Scientist: The target is a DUF655 domain-containing protein: MMSGFIKKRFYYEEFAIILSYNIPQKFIKEKRQQLYFPRLKEVYSQAIGKDYYTLLEIVSDPTIVLQKGETVYIGKGSPKVKRVSARLIYDELSDDAKLFLDEALRRLVKENEKKFVDFFNNAGPLSPRAHALEMLPRIGKKTVEKILFERNIKFFESYEDIKKRAGISNLEDIIFERLKIEVTSKEKLNFYLFAKGVQNTIEERTSI

The starting nanobody, numbered sequentially along its chain, is: EVQLVESGGGLVQAGGSLRLSCVASGIDISSDTLAWYRQPPGNERDWVATITGSSTYYADSVKGRFTVSRDNAKNTLYLQMNSLEPEDTATYYCWDFDDNIWGQGTLVTVSS

Here is the predicted structure of the unmutated complex.
Amino acid sequence: MMSGFIKKRFYYEEFAIILSYNIPQKFIKEKRQQLYFPRLKEVYSQAIGKDYYTLLEIVSDPTIVLQKGETVYIGKGSPKVKRVSARLIYDELSDDAKLFLDEALRRLVKENEKKFVDFFNNAGPLSPRAHALEMLPRIGKKTVEKILFERNIKFFESYEDIKKRAGISNLEDIIFERLKIEVTSKEKLNFYLFAKGVQNTIEERTSI
Amino acid sequence: EVQLVESGGGLVQAGGSLRLSCVASGIDISSDTLAWYRQPPGNERDWVATITGSSTYYADSVKGRFTVSRDNAKNTLYLQMNSLEPEDTATYYCWDFDDNIWGQGTLVTVSS
């Protein structure tokens, strides 16, 4: 009924990778109003969303132990997560979370192969001087021309297919490096290719 | 069910103005990176304008004459085209970069 007219999509993360469990008080962002004075302390953790790379503060009961690197469901009815209490920018991560971020991002690059392959198949110009593919580190006009030529013959099916036909041996490192730039940049970038959650967090904080 | 539908094209004399609309249904585009492209008759599809977050970008050939904007309440992307030239004659498409969805296009013909 209303769903047939506009399908609401708010870039909500359903799954997140735990970057740091039980973070120090100084990193906690949630401002709490206590309807009852808590005798049980809630545990705050930092995580990165699996679909949009949103940096998150999440809350769990003290009896729940979350492991660094664990993927958890963060939607309604989560068995381990009471709520997502904040969206974060990189500088708000604890030192422990920052140290683990590279490993989490590399894992997400591996796990999200279809999404990144789709990017290579569909990317086009977004600005006067830049094809979206050229925004990747170490990808220049010659490599873009080869990518475009090969994808017009047949869409890429995998990372291995891109590496073979476009001649890009370090493809996953290139994707990781761009993703890390997007997640960790202090200032708003001109474009976000992948980290929509980060872009949305920064835009929300600056649009007011 | 998810689609983008362009409208507002038509015949206009050189020097005139048109406003194109791209209405999204089945998806909320208010936070998306969106672009306008155009395909002149018998030619390749050319990039025209992009809106991402609070930023806008324009091809050199349209800068100063065209304005991309969006109305989040109406889930709609706009292209305001002023000082139209015969070279602006094309089918205009909207594209959602984040979801890789294209509209079917709206024809703009600029007569001399």
């Amino acid at each position: 009924m209303m769903s047939g007219f506009i399908k609401k999509r708010f870039y909500y993360e359903e799954f997140a990778i735990i970057l740091s469990y039980n973070i120090p008080q100084k990193f906690i962002k949630e401002k709490r109003q206590q309807l009852y004075f808590p005798r049980l302390k809630e545990v705050y953790s930092q995580a990165i969303g699996k679909d949009y790379y949103t940096l998150l503060e999440i809350v769990s009961d003290p009896t729940i132990v979350l492991q660094k690197g664990e993927t958890v469901y963060i939607g309604k009815g989560s068995p381990k997560v009471k709520r997502v209490s904040a969206r974060l920018i990189y500088d708000e991560l604890s030192d422990d979370a920052k140290l683990f971020l590279d490993e989490a991002l590399r894992r997400l690059v591996k796990e999200n192969e279809k999404k990144f392959v789709d990017f290579f198949n569909n990317a086009g110009p977004l600005s006067p001087r830049a094809h979206a593919l050229e925004m990747l580190p170490r990808i220049g006009k010659k490599t873009v021309e080869k990518i475009l030529f090969e994808r017009n013959i047949k869409f890429f099916e995998s990372y291995e297919d891109i590496k073979k036909r476009a001649g890009i041996s370090n493809l996953e490192d290139i994707i990781f490096e761009r993703l890390k730039i997007e997640v960790t940049s202090k200032e708003k970038l001109n474009f976000y290719l992948f980290a929509k959650g980060v872009q949305n967090t920064i835009e929300e904080r600056t649009s007011i | 069910e998810v689609q983008l539908v362009e409208s507002g094209g038509g015949l206009v004399q050189a020097g005139g103005s048109l406003r194109l609309s791209c209405v999204a249904s089945g998806i909320d585009i208010s936070s998306d990176t969106l672009a306008w492209y155009r395909q002149p008759p018998g030619n390749e599809r050319d990039w025209v304008a992009t809106i991402t977050g609070s930023s806008t970008y324009y091809a050199d050939s349209v800068k100063g004459r065209f304005t991309v904007s969006r109305d989040n309440a109406k889930n709609t992307l706009y292209l305001q085209m002023n000082s139209l030239e015969p070279e602006d004659t094309a089918t205009y498409y909207c594209w959602d970069f984040d979801d890789n969805i294209w509209g079917q296009g709206t024809l703009v013909t600029v007569s001399s």

Colleague: All structures and binding effects here are predicted; none are measured.

Scientist: Up, down, or flat: binding after the binder mutations G26V/S54P?

Colleague: Far down, in the prediction. In CDR1, G26 grazes target I6, while S54 in CDR2 hydrogen-bonds to target K188 and, through its backbone, E203. The mutant has no reliable pose. Proline lacks both a hydroxyl and a backbone NH, which may cost those bonds, but valine could also contribute.

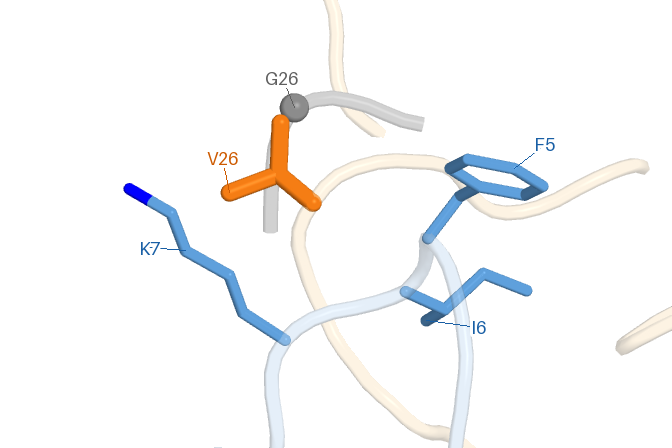
G26V beside target F5, I6 and K7, with the old side chain gray, the new one orange and target residues blue. Here and below, any dashes link polar atoms that lie close in one sampled model; the discussion ignores those that don't recur across predictions.

Scientist: Would S55R/D99L make the binder better?

Colleague: Probably not; predicted binding is much worse. Binder S55 lightly touches target K188, and D99 in CDR3 has no steady partner. The mutant cannot be placed with confidence. Arginine might repel the nearby lysine, though the mutations' effects can't be separated.

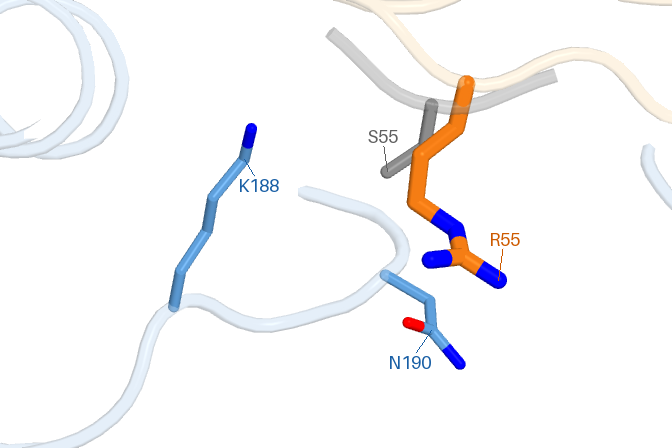
S55R near target K188 and N190.

Scientist: How does binding shift, if at all, with Y58L?

Colleague: It is predicted to shift upward, and this becomes the parent sequence. Tyrosine and leucine at this CDR2 position both just brush target P128, so local contacts don't explain the gain. Elsewhere, binder T33 gains a hydrogen bond to target K196, suggesting an indirect effect.

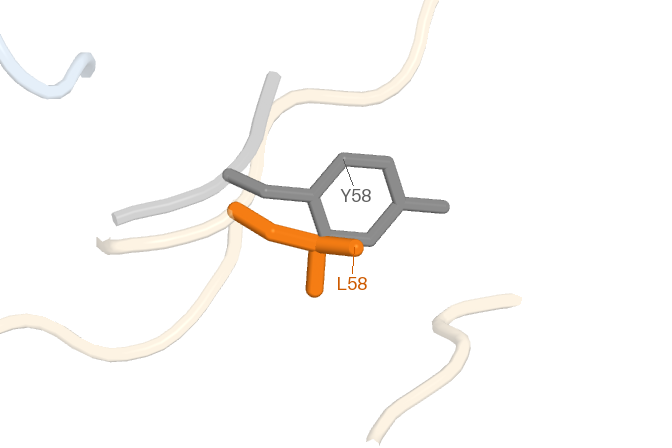
Y58L, with no target residue close enough to be drawn.

Scientist: Does D28T/D32K hold onto the target as well as the parent sequence?

Colleague: No, its computed hold is far weaker. In CDR1, D28 rests against target I6 and D32 hydrogen-bonds to target Y11. No trustworthy pose emerges afterward. Reversing the charge at 32 may be unfavorable near target K196, but neither mutation is isolated.

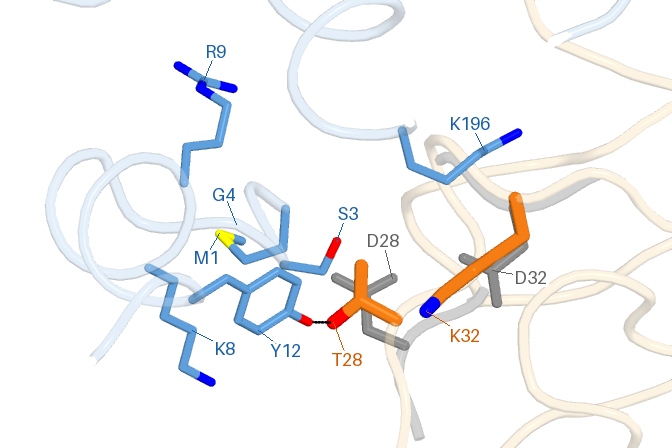
D28T/D32K with target residues including K8, R9, Y12 and K196.

Scientist: After F97I, does the binder attach better?

Colleague: No, it is expected to attach far less well. F97 in CDR3 sits against target F119, L126 and L193, and with isoleucine the binding mode is uncertain. Both side chains are hydrophobic, so this patch seems to need the ring's particular shape and reach.

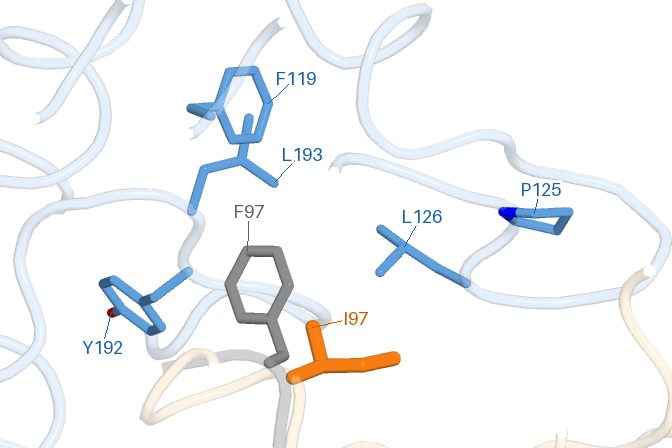
F97I among target F119, P125, L126, Y192 and L193.

Scientist: Claim: W95S/D98T binds better than the parent sequence. Agree or disagree?

Colleague: Disagree; modelled binding is much worse. Binder W95 skims target N122, G124 and L126, while D98 forms a salt bridge with target K196. The mutant finds no convincing placement. It gives up a large ring and a charge together, and either could matter.

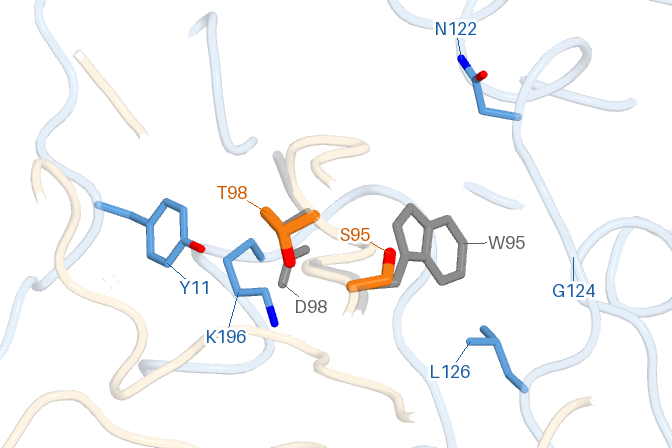
W95S/D98T laid onto the parent's pose, near target N122, G124, L126 and K196.

Scientist: Up, down, or flat after D28T/N100D?

Colleague: Sharply down, by prediction. Binder D28 packs against target I6, and N100 in CDR3 both touches and hydrogen-bonds to target N122. The new contacts are unresolved. Aspartate keeps asparagine's shape but trades its hydrogen-bond donor for a charge, a possible cost. However, D28T also appears in an earlier losing pair.

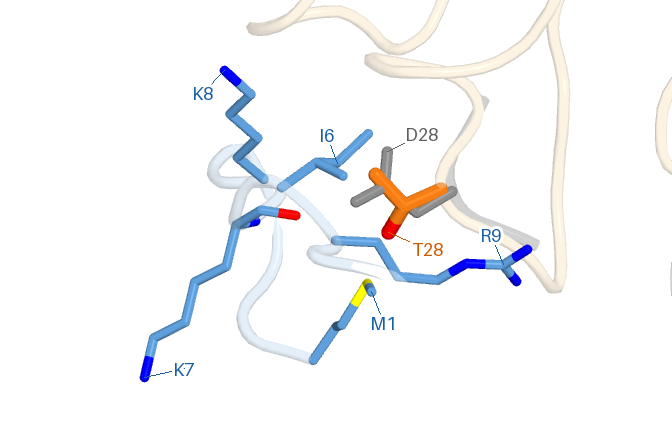
D28T overlaid on the parent's pose, beside target I6, K7, K8 and R9.

Scientist: Would F97Y/D98K improve the binder?

Colleague: Probably not; it is computed to be far worse, with no dependable pose. Tyrosine adds a hydroxyl where binder F97 meets the hydrophobic patch, and lysine puts a positive charge where D98 pairs with target K196. Either mismatch could be responsible.

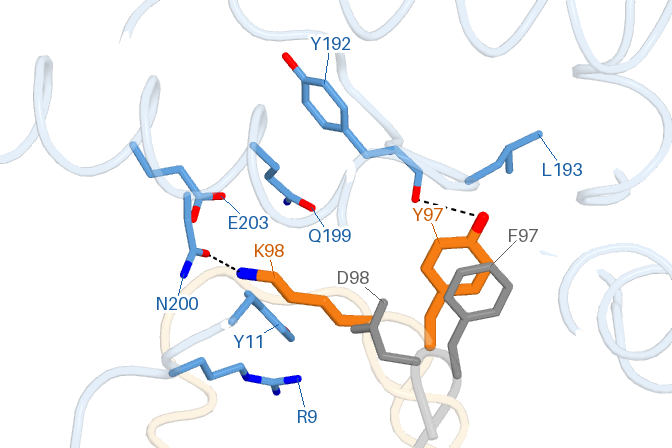
F97Y/D98K with target residues including Y11, Y192, L193 and Q199.

Scientist: Which way, if any, does S30D/G53T move binding?

Colleague: Predicted binding moves steeply downward. Binder S30 has no lasting contact, and G53 only grazes target Q199 and E203. The mutant's position is uncertain, and such sparse contacts explain little. Threonine might crowd the interface or strain a turn that suits glycine.

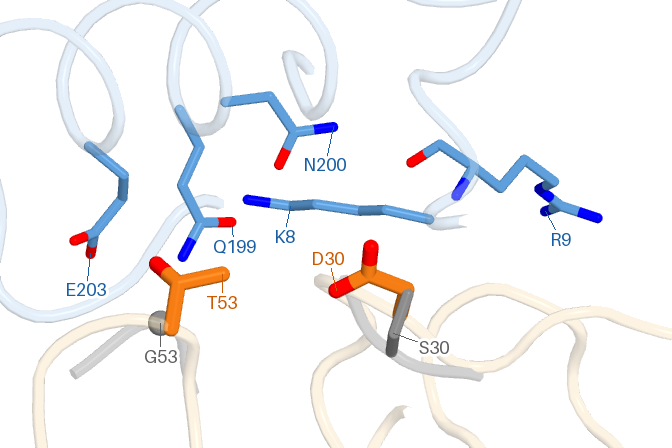
S30D/G53T laid onto the parent's pose, with target K8, R9, Q199, N200 and E203.

Scientist: Does T52S/N100D hold on as well as the parent sequence?

Colleague: No, it is predicted to hold far less well. Binder T52 leans on target F191 and hydrogen-bonds to Q199, while binder N100 bonds to target N122. No clear pose remains. Serine keeps the hydroxyl but loses a methyl group that may help packing, though N100D is again a suspect.

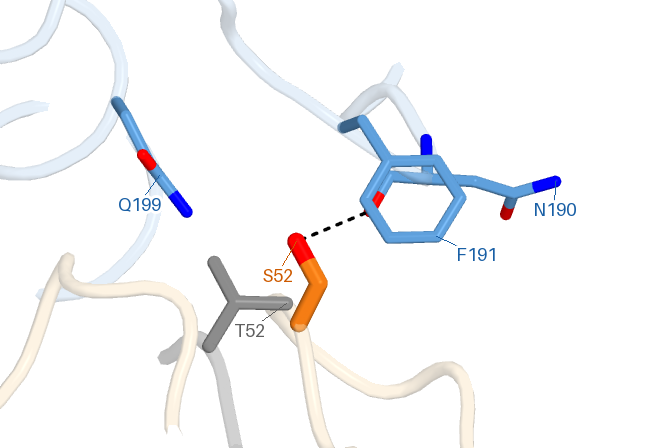
T52S beside target N190, F191 and Q199.

Scientist: Does the binder attach better after S31Y/F97W?

Colleague: No, modelled attachment is much poorer. Binder S31 contacts target Y11 and makes a backbone hydrogen bond to K196, while F97 occupies the target's hydrophobic patch. The mutant can't be placed reliably. Tryptophan may be too bulky there, but position 31 grows too.

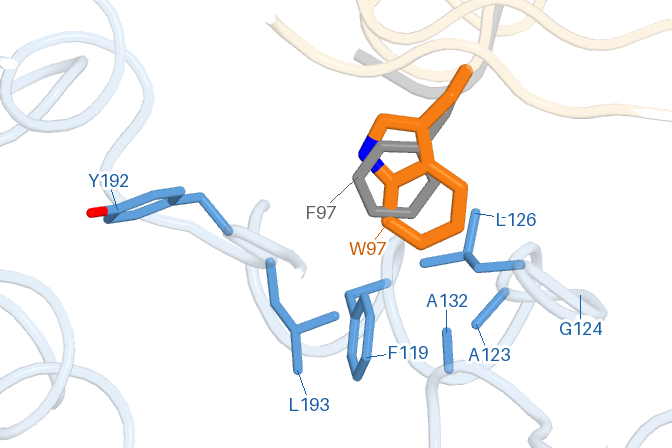
F97W among target residues including F119, L126, A132 and L193.

Scientist: Claim: T52S/D98E beats the parent sequence. Agree or disagree?

Colleague: Disagree; expected binding is far worse, and the pose is unresolved. Both mutations are conservative, yet serine may weaken binder T52's packing against target F191, and the longer glutamate may misalign D98's salt bridge to target K196. Their shares are unknown.

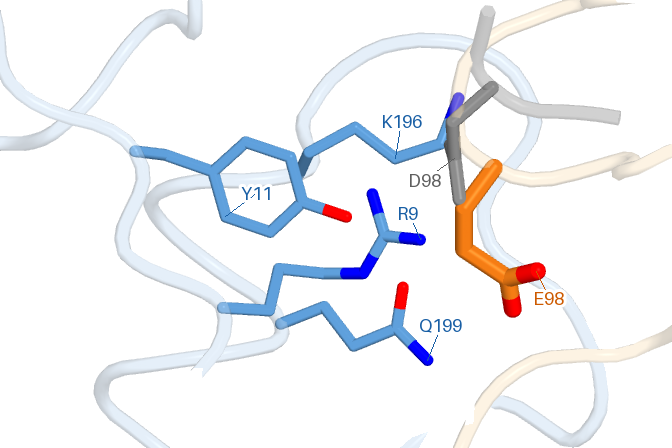
D98E near target R9, Y11, K196 and Q199.

Scientist: Binding after S31Y/N100H: up, down, or flat?

Colleague: Up, in the prediction, and both mutations join the parent sequence. Binder Y31 keeps the backbone bond to target K196 and packs against F10 and N200 instead of Y11. Binder H100 loses the hydrogen bond to target N122 but lies against both N122 and D118. The rings plausibly cover more surface, though neither earns sole credit. Since Y31 is accepted here, F97W looks the likelier problem in S31Y/F97W.

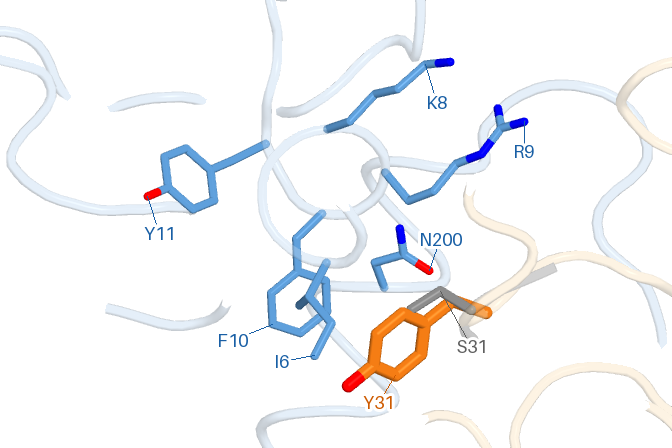
S31Y with target residues including R9, F10, Y11 and N200.

Scientist: Would D28E/D98Y make the binder better?

Colleague: Probably, yes; computed binding improves, and both are carried forward. Binder residue 28 moves from target R9 to backbone hydrogen bonds with Y11 and Y12, also resting on Y11. Binder Y98 gives up the salt bridge but packs against target Y192, L193, F194 and K196, hydrogen-bonding to Q199 and the backbone of Y192. A ring with a polar tip seems suited to that mixed surface.

The pose also shifts. Binder Y31 exchanges its target F10 contact and K196 bond for packing against E203 and E204 and a backbone bond to Q199. Binder Y37 loses its bond to the backbone of target P125. The gain belongs to the pair.

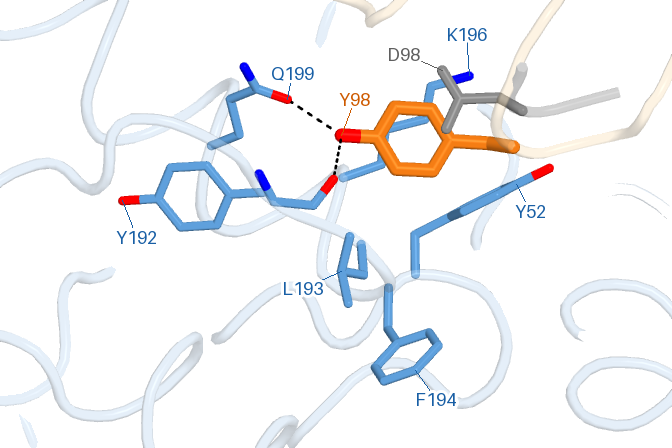
D98Y among target Y52, Y192, L193, F194, K196 and Q199.

Scientist: How does binding shift, if at all, with D32N?

Colleague: It shifts downward in the model, so D32 stays. In the current parent, D32 packs against target K196 and forms a salt bridge with it. Asparagine retains only the packing, which suggests that the charge itself helps.

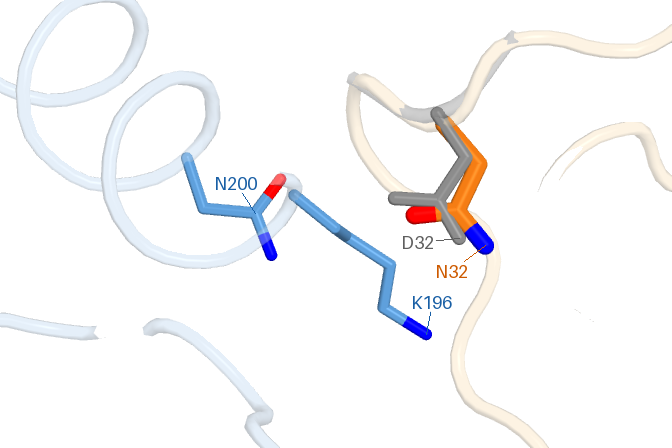
D32N beside target K196 and N200.

Scientist: Does D99P hold on as well as the parent sequence?

Colleague: No, its predicted hold is much weaker. Binder D99 now touches and hydrogen-bonds to target Y52, whereas the mutant has no credible pose. Proline lacks that polar side chain and restricts the backbone, possibly disturbing neighboring F97 and Y98 in CDR3.

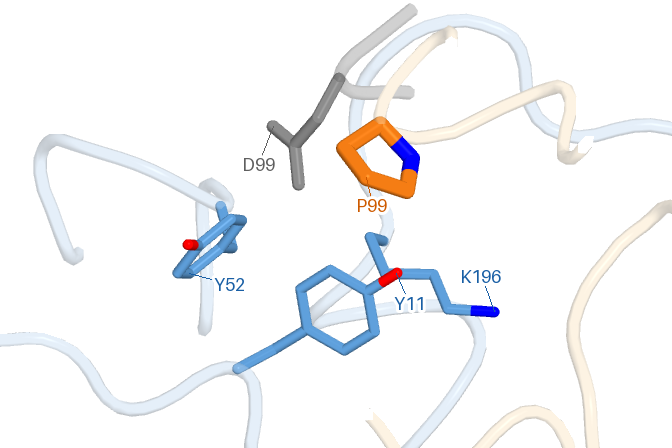
D99P near target Y11, Y52 and K196.

Scientist: After W95S, does the binder attach better?

Colleague: No, it is expected to attach about as before, and the parent sequence keeps W95. Tryptophan rests against target N122, while serine has no steady contact, so that packing seems dispensable. This points toward D98T in the earlier W95S/D98T loss, although the parent and pose have since changed.

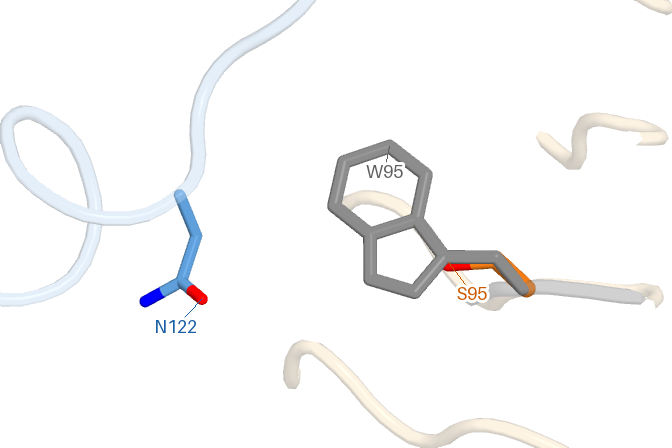
W95S beside target N122.

Scientist: Claim: Y31S/H100T binds better than the parent sequence. Agree or disagree?

Colleague: Disagree; predicted binding is far worse. Binder Y31 lies along target N200, E203 and E204, hydrogen-bonding to S207 and, through its backbone, Q199. Binder H100 covers target D118 and N122. The mutant's placement is unreliable. The smaller side chains probably can't span these surfaces, but which loss matters more is unclear.

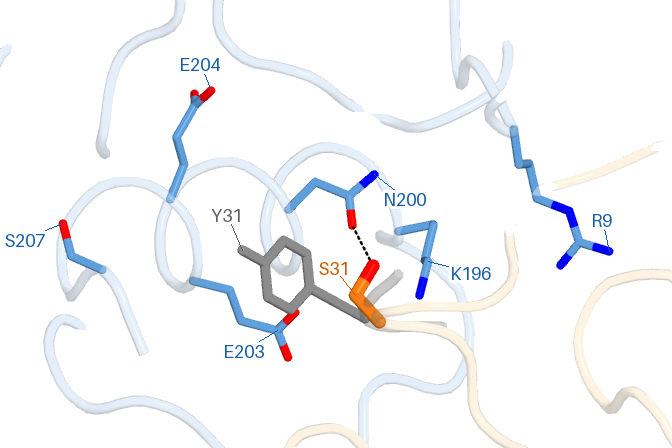
Y31S with target residues including N200, E203, E204 and S207.

Scientist: Which design is best overall?

Colleague: The one carrying D28E/S31Y/Y58L/D98Y/N100H. It is predicted to bind far better than the start, with a confidently modelled interface.

Its sequence is: EVQLVESGGGLVQAGGSLRLSCVASGIEISYDTLAWYRQPPGNERDWVATITGSSTYLADSVKGRFTVSRDNAKNTLYLQMNSLEPEDTATYYCWDFYDHIWGQGTLVTVSS

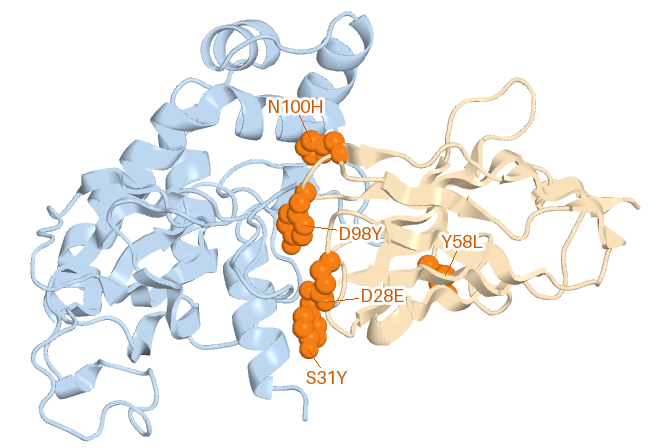
The final complex, with the target pale blue, the binder pale orange and side chains that differ from the start as orange spheres.

Scientist: What does this target want from a binder?

Colleague: The predictions favor an aromatic CDR3: F97 against target F119, L126, A132 and L193, Y98 against target Y192 to F194 and K196, and H100 over target D118 and N122. In CDR1, they favor Y31 along the target helix around N200 and E28 beside target Y11 and Y12, although the gains involving 28, 31, 98 and 100 all come in pairs. Polar support comes from a negative charge at binder 32 for target K196, and from binder D99 bonding to target Y52.

Binder W47, T50, T52 and Y57 together cover the target's P125 to P128 loop and F191, though none is varied alone. Binder L58 seems to help indirectly, and position 95 tolerates serine. The predictions argue against isoleucine or larger rings at 97, removing the charge at 32, proline at 99, and shrinking 31 and 100 together.